The target was phosphoribosylformylglycinamidine synthase subunit PurS, from bacteria.

Target sequence: MKVKIYVTHKKGILDPQGKTVETALLSLGYKNISGVKIEKYIELEIDGKSKEEAEKQVKKMCDELLSNPIIEQYRFEVEQ

Starting antibody Fv, numbered sequentially along each chain: VH: QVQLQQSGPRLVRPSQTLSLTCAISGDSISSTFAFWSWIRQSPSRGLEWLGRTYYYGSGVNDYAVSVKSRITVNPDTSRNQFTLQLNSVTPEDTALYYCARVPNRKGDKKGHYWGQGTLVTVSS VL: QSALTQPASVSGSPGQSITISCTGTSSDVGEYEFFTWYQQHPDKAPKVLLYYTDKRSSGVSSRFSGSKSGNTASLTISGLQAEDQADYHCSSHGDLGTVVFGGGTKLTVL

Folding the sequences together gives this model.
Amino acid sequence: MKVKIYVTHKKGILDPQGKTVETALLSLGYKNISGVKIEKYIELEIDGKSKEEAEKQVKKMCDELLSNPIIEQYRFEVEQ
Amino acid sequence: QVQLQQSGPRLVRPSQTLSLTCAISGDSISSTFAFWSWIRQSPSRGLEWLGRTYYYGSGVNDYAVSVKSRITVNPDTSRNQFTLQLNSVTPEDTALYYCARVPNRKGDKKGHYWGQGTLVTVSS
Amino acid sequence: QSALTQPASVSGSPGQSITISCTGTSSDVGEYEFFTWYQQHPDKAPKVLLYYTDKRSSGVSSRFSGSKSGNTASLTISGLQAEDQADYHCSSHGDLGTVVFGGGTKLTVL
């Protein structure tokens, strides 16, 4: 089963990488933009489990390692 | 077990830079499981968070608004330590300064620890 | 002023249970999600009791427990003992992921 994991900044958390990219885009002449964010996208495969078991495992992986719950939030999709 | 050992001058003149070092044993400054923080305590202000450094692909710093213009926190991976620099100090910066390891993921196995504290006096 | 409000003092008798509250002043979602509790005896560094709201630090007695409802965290000390007499602080994460502390609560054991 393919798993897609989206790890994003919590509301109000500054994204220095996003701000750096935003500043660069403005200096290249893209003056009508704002709110540039650089987030994390993680793909992995889980074998030998039901969809429900895989979802529990992915939640545990996000809670233990893939997300910093102080500054980040996550969502994921389990396919097939 | 994680231990944090603080060092640095205990007396600083007004307008100078306050510099403190926190040496880490039992963990790495580049751990993905920890924030490395500075906190101070004074009778008039209580406990006050100053800022942190942490590894998130690269070094990242967050600072308290009240000191943001004067503070720098620097990790040193070769010596496994991190420093606090606070510029342009006044007597109101007199406080007991602490460094801390703060877990930033629930899978952390090492825990939340503070250094022993360093009393820094700012006076002429 | 502190962004986290704690009662200035609480008291209890040996063997009783007491609760110390810590309330955030913002209503923004995501602020004050995780609380840390500290015990500080006179002239000593703060000792971490609990973090992530309810996770005890290594070596901390199970008499100390934590919970949260909305923006209010609670530290509960059961089976109160004389050595529990100390100042108790809370901290959490405020705006922009900053760390904020409460003003502290003096616990007196009578």

All structures and effects on binding were predicted computationally rather than measured.

## Trial 1: heavy-chain S58V

Heavy-chain Ser58, in CDR-H2, had no steady contact with the target. With S58V, predicted affinity climbed. Valine brushed target Gln17 and may have added a little buried nonpolar surface. This variant became the parent, the design on which further mutations were made.

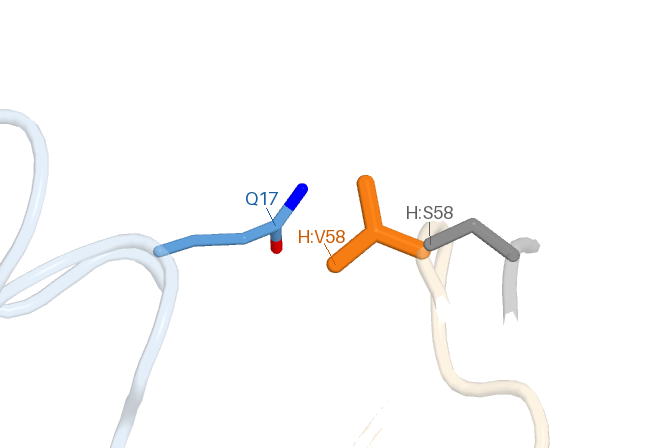
Heavy-chain S58V near target Gln17, with the old side chain gray, the new one orange and the target blue. These views use one predicted model apiece and draw its polar contacts as dashes; only those that persist from model to model count as bonds in the text.

## Trial 2: heavy-chain V58T and G107T

Heavy-chain Val58 grazed target Gln17, while Gly107 in CDR-H3 shared a backbone hydrogen bond with target Glu64. When both became threonine, modelled binding weakened sharply, and the parent was kept. No reliable pose emerged. A branched residue may have distorted the loop at position 107, but neither mutation was tested alone.

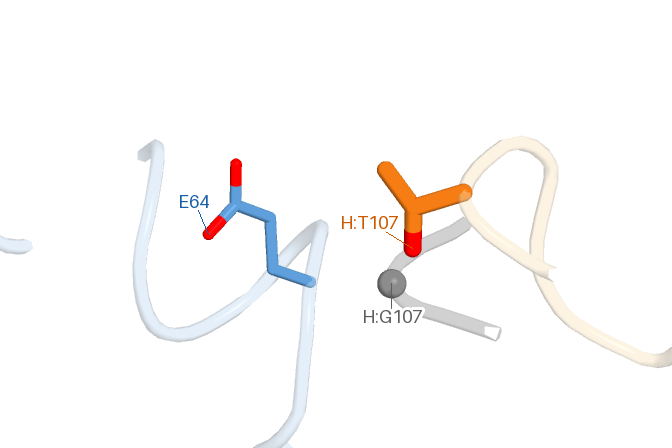
Heavy-chain G107T beside target Glu64.

## Trial 3: heavy-chain T32E and F35L

In CDR-H1, heavy-chain Thr32 had no consistent partner, and Phe35 rested against target Ile70. Together, T32E and F35L greatly weakened predicted binding and were dropped. The complex could not be modelled confidently. Either the added charge or the loss of the aromatic ring could have been responsible.

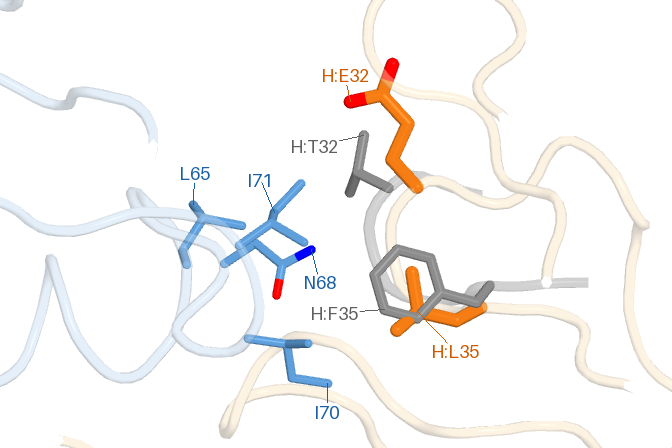
Heavy-chain T32E and F35L with target Leu65, Asn68, Ile70 and Ile71.

## Trial 4: heavy-chain G57Y

Heavy-chain Gly57, in CDR-H2, made no lasting target contact. Under G57Y, the computed interface became weaker, so glycine stayed. The pose was too uncertain to show why, though the loop may have needed glycine's flexibility or small size.

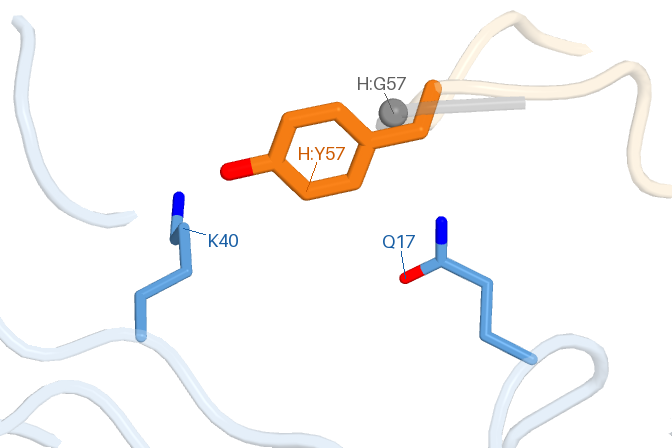
Heavy-chain G57Y with target Gln17 and Lys40.

## Trial 5: heavy-chain F35Y

Heavy-chain Phe35 lay against target Ile70. When F35Y added a hydroxyl to its ring, predicted affinity was roughly preserved. Tyrosine kept that contact and hydrogen-bonded to target Asn68, but heavy-chain Tyr54 lost its packing with target Ile71, as did light-chain Leu96 with target Gly12. The gain and losses may have cancelled, and the parent retained phenylalanine.

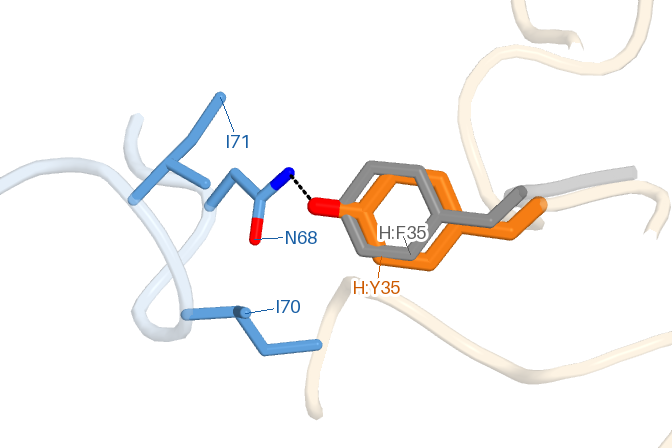
Heavy-chain F35Y with target Asn68, Ile70 and Ile71.

## Trial 6: heavy-chain Y56K

Heavy-chain Tyr56, in CDR-H2, touched target His9, Lys40, Ile71 and Glu72, hydrogen-bonding to the last. When Y56K was applied, modelled binding strengthened, and the mutation was carried forward. Lysine lay against target His9 and Glu72, forming a hydrogen bond with the histidine and a salt bridge with the glutamate. Pairing opposite charges probably outweighed the ring's broader contact.

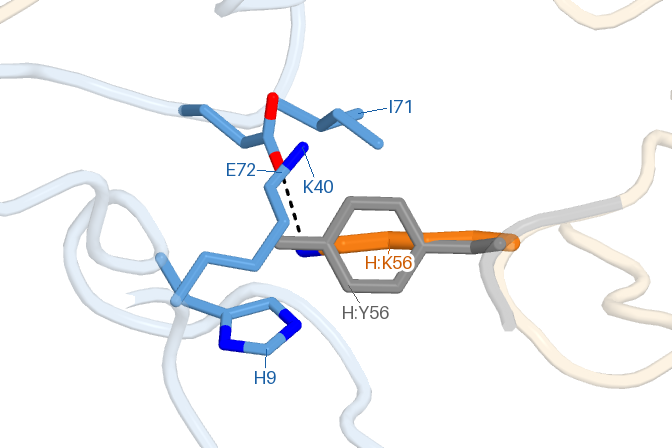
Heavy-chain Y56K with target His9, Lys40, Ile71 and Glu72.

## Trial 7: heavy-chain F35L and G107M

Heavy-chain Phe35 covered target Ile70, and heavy-chain Gly107 bonded to the backbone of target Glu64. F35L with G107M severely weakened predicted binding, and neither was kept. There was no dependable pose to inspect. Reduced hydrophobic contact and a strained CDR-H3 were both plausible causes.

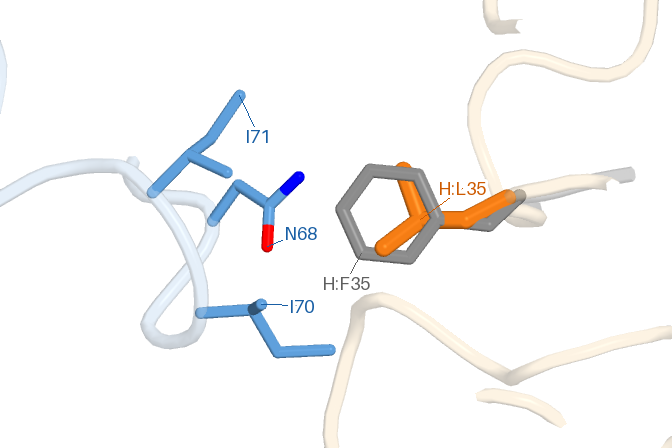
Heavy-chain F35L with target Asn68, Ile70 and Ile71.

## Trial 8: heavy-chain Y54H

Heavy-chain Tyr54, in CDR-H2, leaned on target Ile71. Under Y54H, the computed interface became much weaker, so tyrosine remained. Histidine only skimmed the isoleucine, which heavy-chain Phe35 now contacted, and heavy-chain Lys56 lost its packing against target His9 and Glu72. The smaller, more polar ring probably covered this hydrophobic spot poorly.

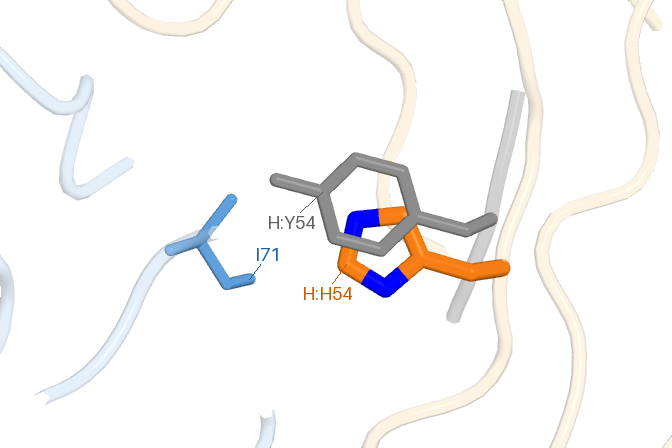
Heavy-chain Y54H beside target Ile71.

## Trial 9: light-chain E33D and T53D

Light-chain Glu33, in CDR-L1, formed a salt bridge with target Lys10, while Thr53 in CDR-L2 had no regular contact. With aspartate at both positions, predicted affinity held about level, and the parent was unchanged. Neither aspartate engaged the target steadily, suggesting that the salt bridge had contributed little.

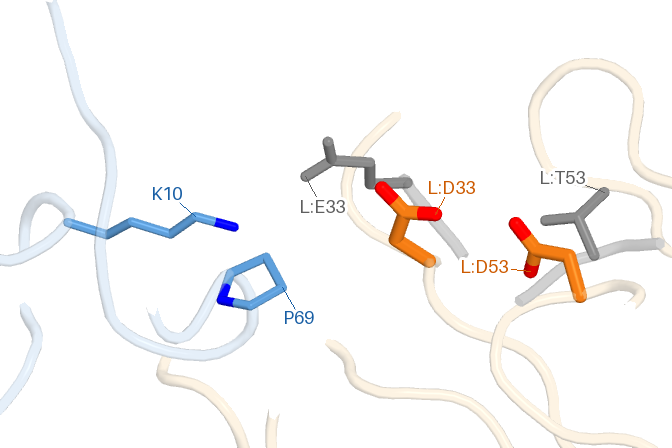
Light-chain E33D and T53D with target Lys10 and Pro69.

## Trial 10: heavy-chain N104I and light-chain G97M

Heavy-chain Asn104, in CDR-H3, sat against target Asn68, and light-chain Gly97, in CDR-L3, lightly touched target Ile13 and Ile70. When both mutations were applied, modelled binding fell steeply, and the pair was discarded. The binder's placement became uncertain. Isoleucine may have suited its polar neighbour poorly, or methionine may have lacked room.

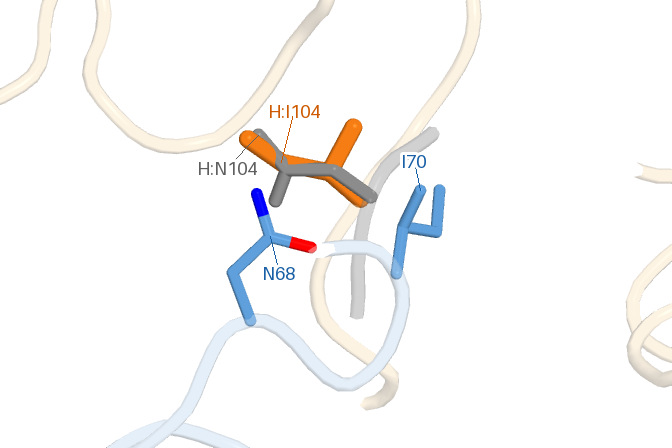
Heavy-chain N104I with target Asn68 and Ile70.

## Trial 11: light-chain H93W

Light-chain His93, in CDR-L3, pressed against target Ile70. H93W greatly weakened predicted binding and was not retained. No trustworthy pose resulted. Tryptophan's larger ring may have crowded a site already shared with heavy-chain Phe35.

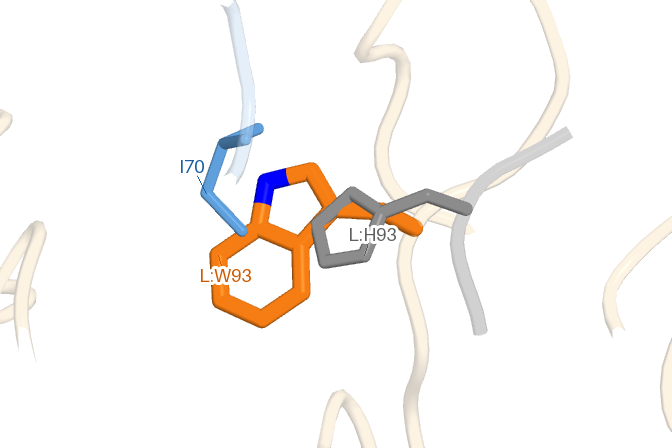
Light-chain H93W beside target Ile70.

## Trial 12: heavy-chain K106N and light-chain E33Q

Heavy-chain Lys106, in CDR-H3, just reached target Asp63 and Glu64, while light-chain Glu33 paired with target Lys10. Under these charge-removing mutations, the computed interface became far weaker, and the parent stood. The new contacts could not be assigned. Since the light-chain salt bridge seemed dispensable in trial 9, losing lysine near the acidic pair was the likelier cause, although this was not isolated.

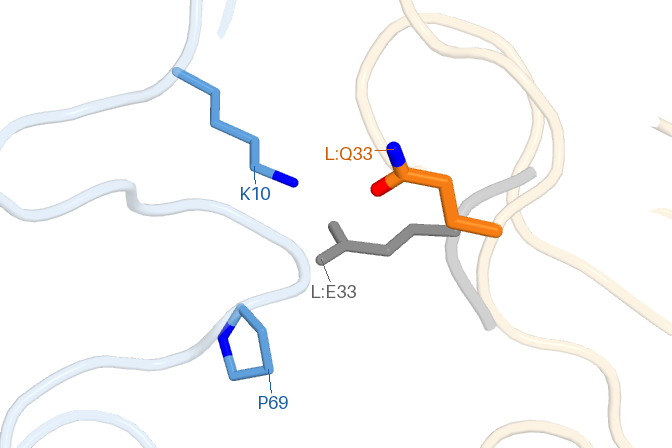
Light-chain E33Q with target Lys10 and Pro69.

## Trial 13: heavy-chain R105K

Heavy-chain Arg105, in CDR-H3, lay along target Glu64, Leu65 and Asn68 and hydrogen-bonded to the leucine's backbone. With R105K, predicted affinity dropped, so arginine stayed. Lysine touched target Leu65 and Ser67 but lacked the hydrogen bond. Positive charge alone apparently could not replace arginine's reach and broad guanidinium group.

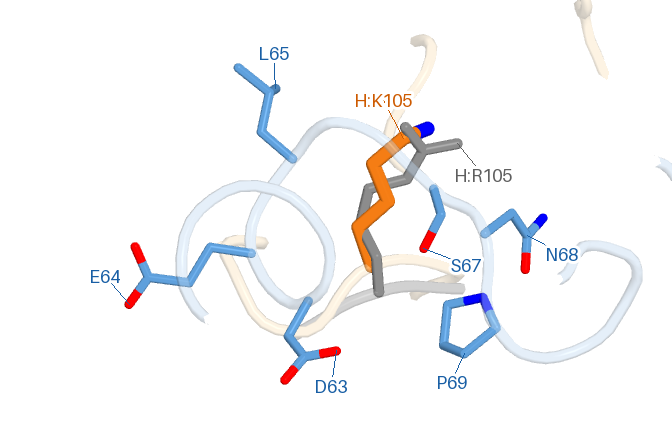
Heavy-chain R105K with target Glu64, Leu65, Ser67 and Asn68.

## Trial 14: heavy-chain G59F and light-chain L96A

Heavy-chain Gly59, in CDR-H2, had no stable contact, and light-chain Leu96, in CDR-L3, rested on target Gly12. When both mutations were applied, modelled binding strengthened, making this the new parent. Phenylalanine found no steady partner, and alanine still met target Gly12. Heavy-chain Phe35 gained contact with target Ile71, while heavy-chain Lys56 lost packing against target His9 and Glu72 but kept its polar bonds to them. These shifts did not clearly explain the gain, and neither mutation could be credited alone.

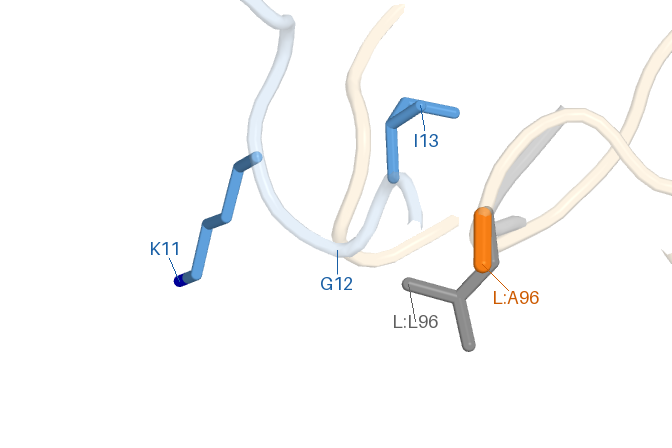
Light-chain L96A with target Lys11, Gly12 and Ile13.

## Trial 15: heavy-chain R105K

In the new parent, heavy-chain Arg105 still touched target Glu64, Leu65 and Asn68. R105K again weakened predicted binding and was set aside. Lysine contacted target Leu65, Ser67 and, this time, Asn68. The hydrogen bond to target Leu65 and the contact with Glu64 were missing in both trials, making them likely sources of arginine's advantage.

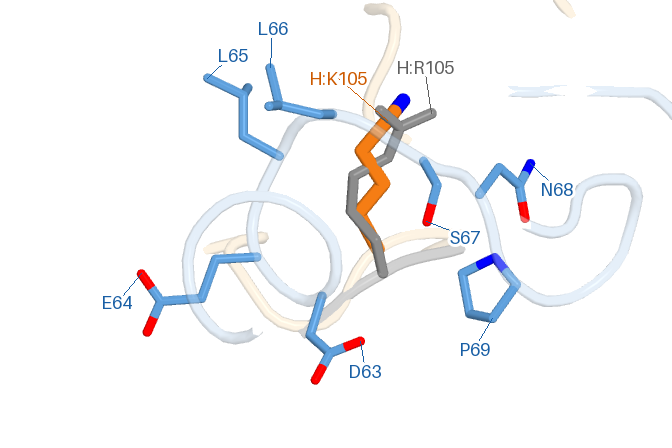
Heavy-chain R105K with target residues Asp63 through Pro69.

## Trial 16: heavy-chain G107T and light-chain A96G

Heavy-chain Gly107 held its backbone bond to target Glu64, and light-chain Ala96 touched target Gly12. Under G107T and A96G, the computed interface became much weaker, and both were dropped. The pose was unresolved. Every variant replacing heavy-chain Gly107 fared badly, suggesting a need for glycine, but each carried a second mutation.

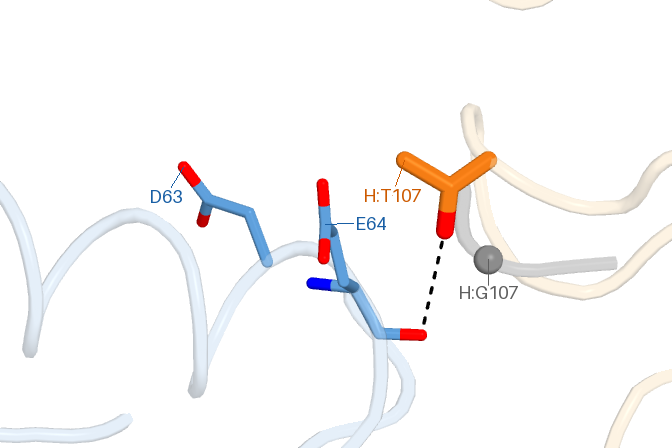
Heavy-chain G107T with target Asp63 and Glu64.

## Final design

The best design came from trial 14 and carried heavy-chain Y56K, S58V and G59F with light-chain L96A. Its predicted binding was far better than the starting design's, and its interface was modelled with moderate confidence.

Final sequence: VH: QVQLQQSGPRLVRPSQTLSLTCAISGDSISSTFAFWSWIRQSPSRGLEWLGRTYYKGVFVNDYAVSVKSRITVNPDTSRNQFTLQLNSVTPEDTALYYCARVPNRKGDKKGHYWGQGTLVTVSS VL: QSALTQPASVSGSPGQSITISCTGTSSDVGEYEFFTWYQQHPDKAPKVLLYYTDKRSSGVSSRFSGSKSGNTASLTISGLQAEDQADYHCSSHGDAGTVVFGGGTKLTVL

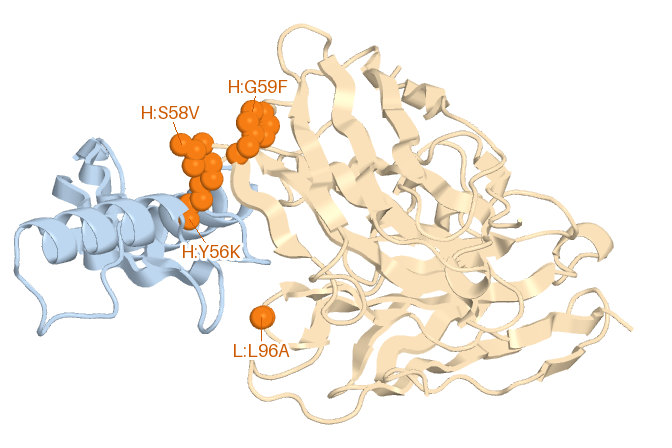
The final complex, with the target pale blue, the binder pale orange and the mutated side chains as orange spheres.

## What the predictions favored

The predictions favored rings around the target's hydrophobic Pro69, Ile70 and Ile71, supplied by heavy-chain Phe35 and Tyr54 and light-chain Phe34 and His93. Heavy-chain Phe33 covered target Leu65.

Along target residues 63 to 68, the favored CDR-H3 combined arginine at heavy-chain position 105 with backbone hydrogen bonds from Lys106 and Gly107, and placed its Asn104 against target Asn68. In CDR-H2, lysine was preferred at position 56, facing target Glu72, and valine at 58, beside target Gln17. A side chain as small as alanine sufficed at light-chain position 96.

The predictions argued against a smaller polar ring at heavy-chain position 54, bulk at heavy-chain 57 or light-chain 93, and lysine at heavy-chain 105. Removing the ring of heavy-chain Phe35 or replacing heavy-chain Asn104, Lys106 or Gly107 also looked risky, though that evidence came only from paired mutations.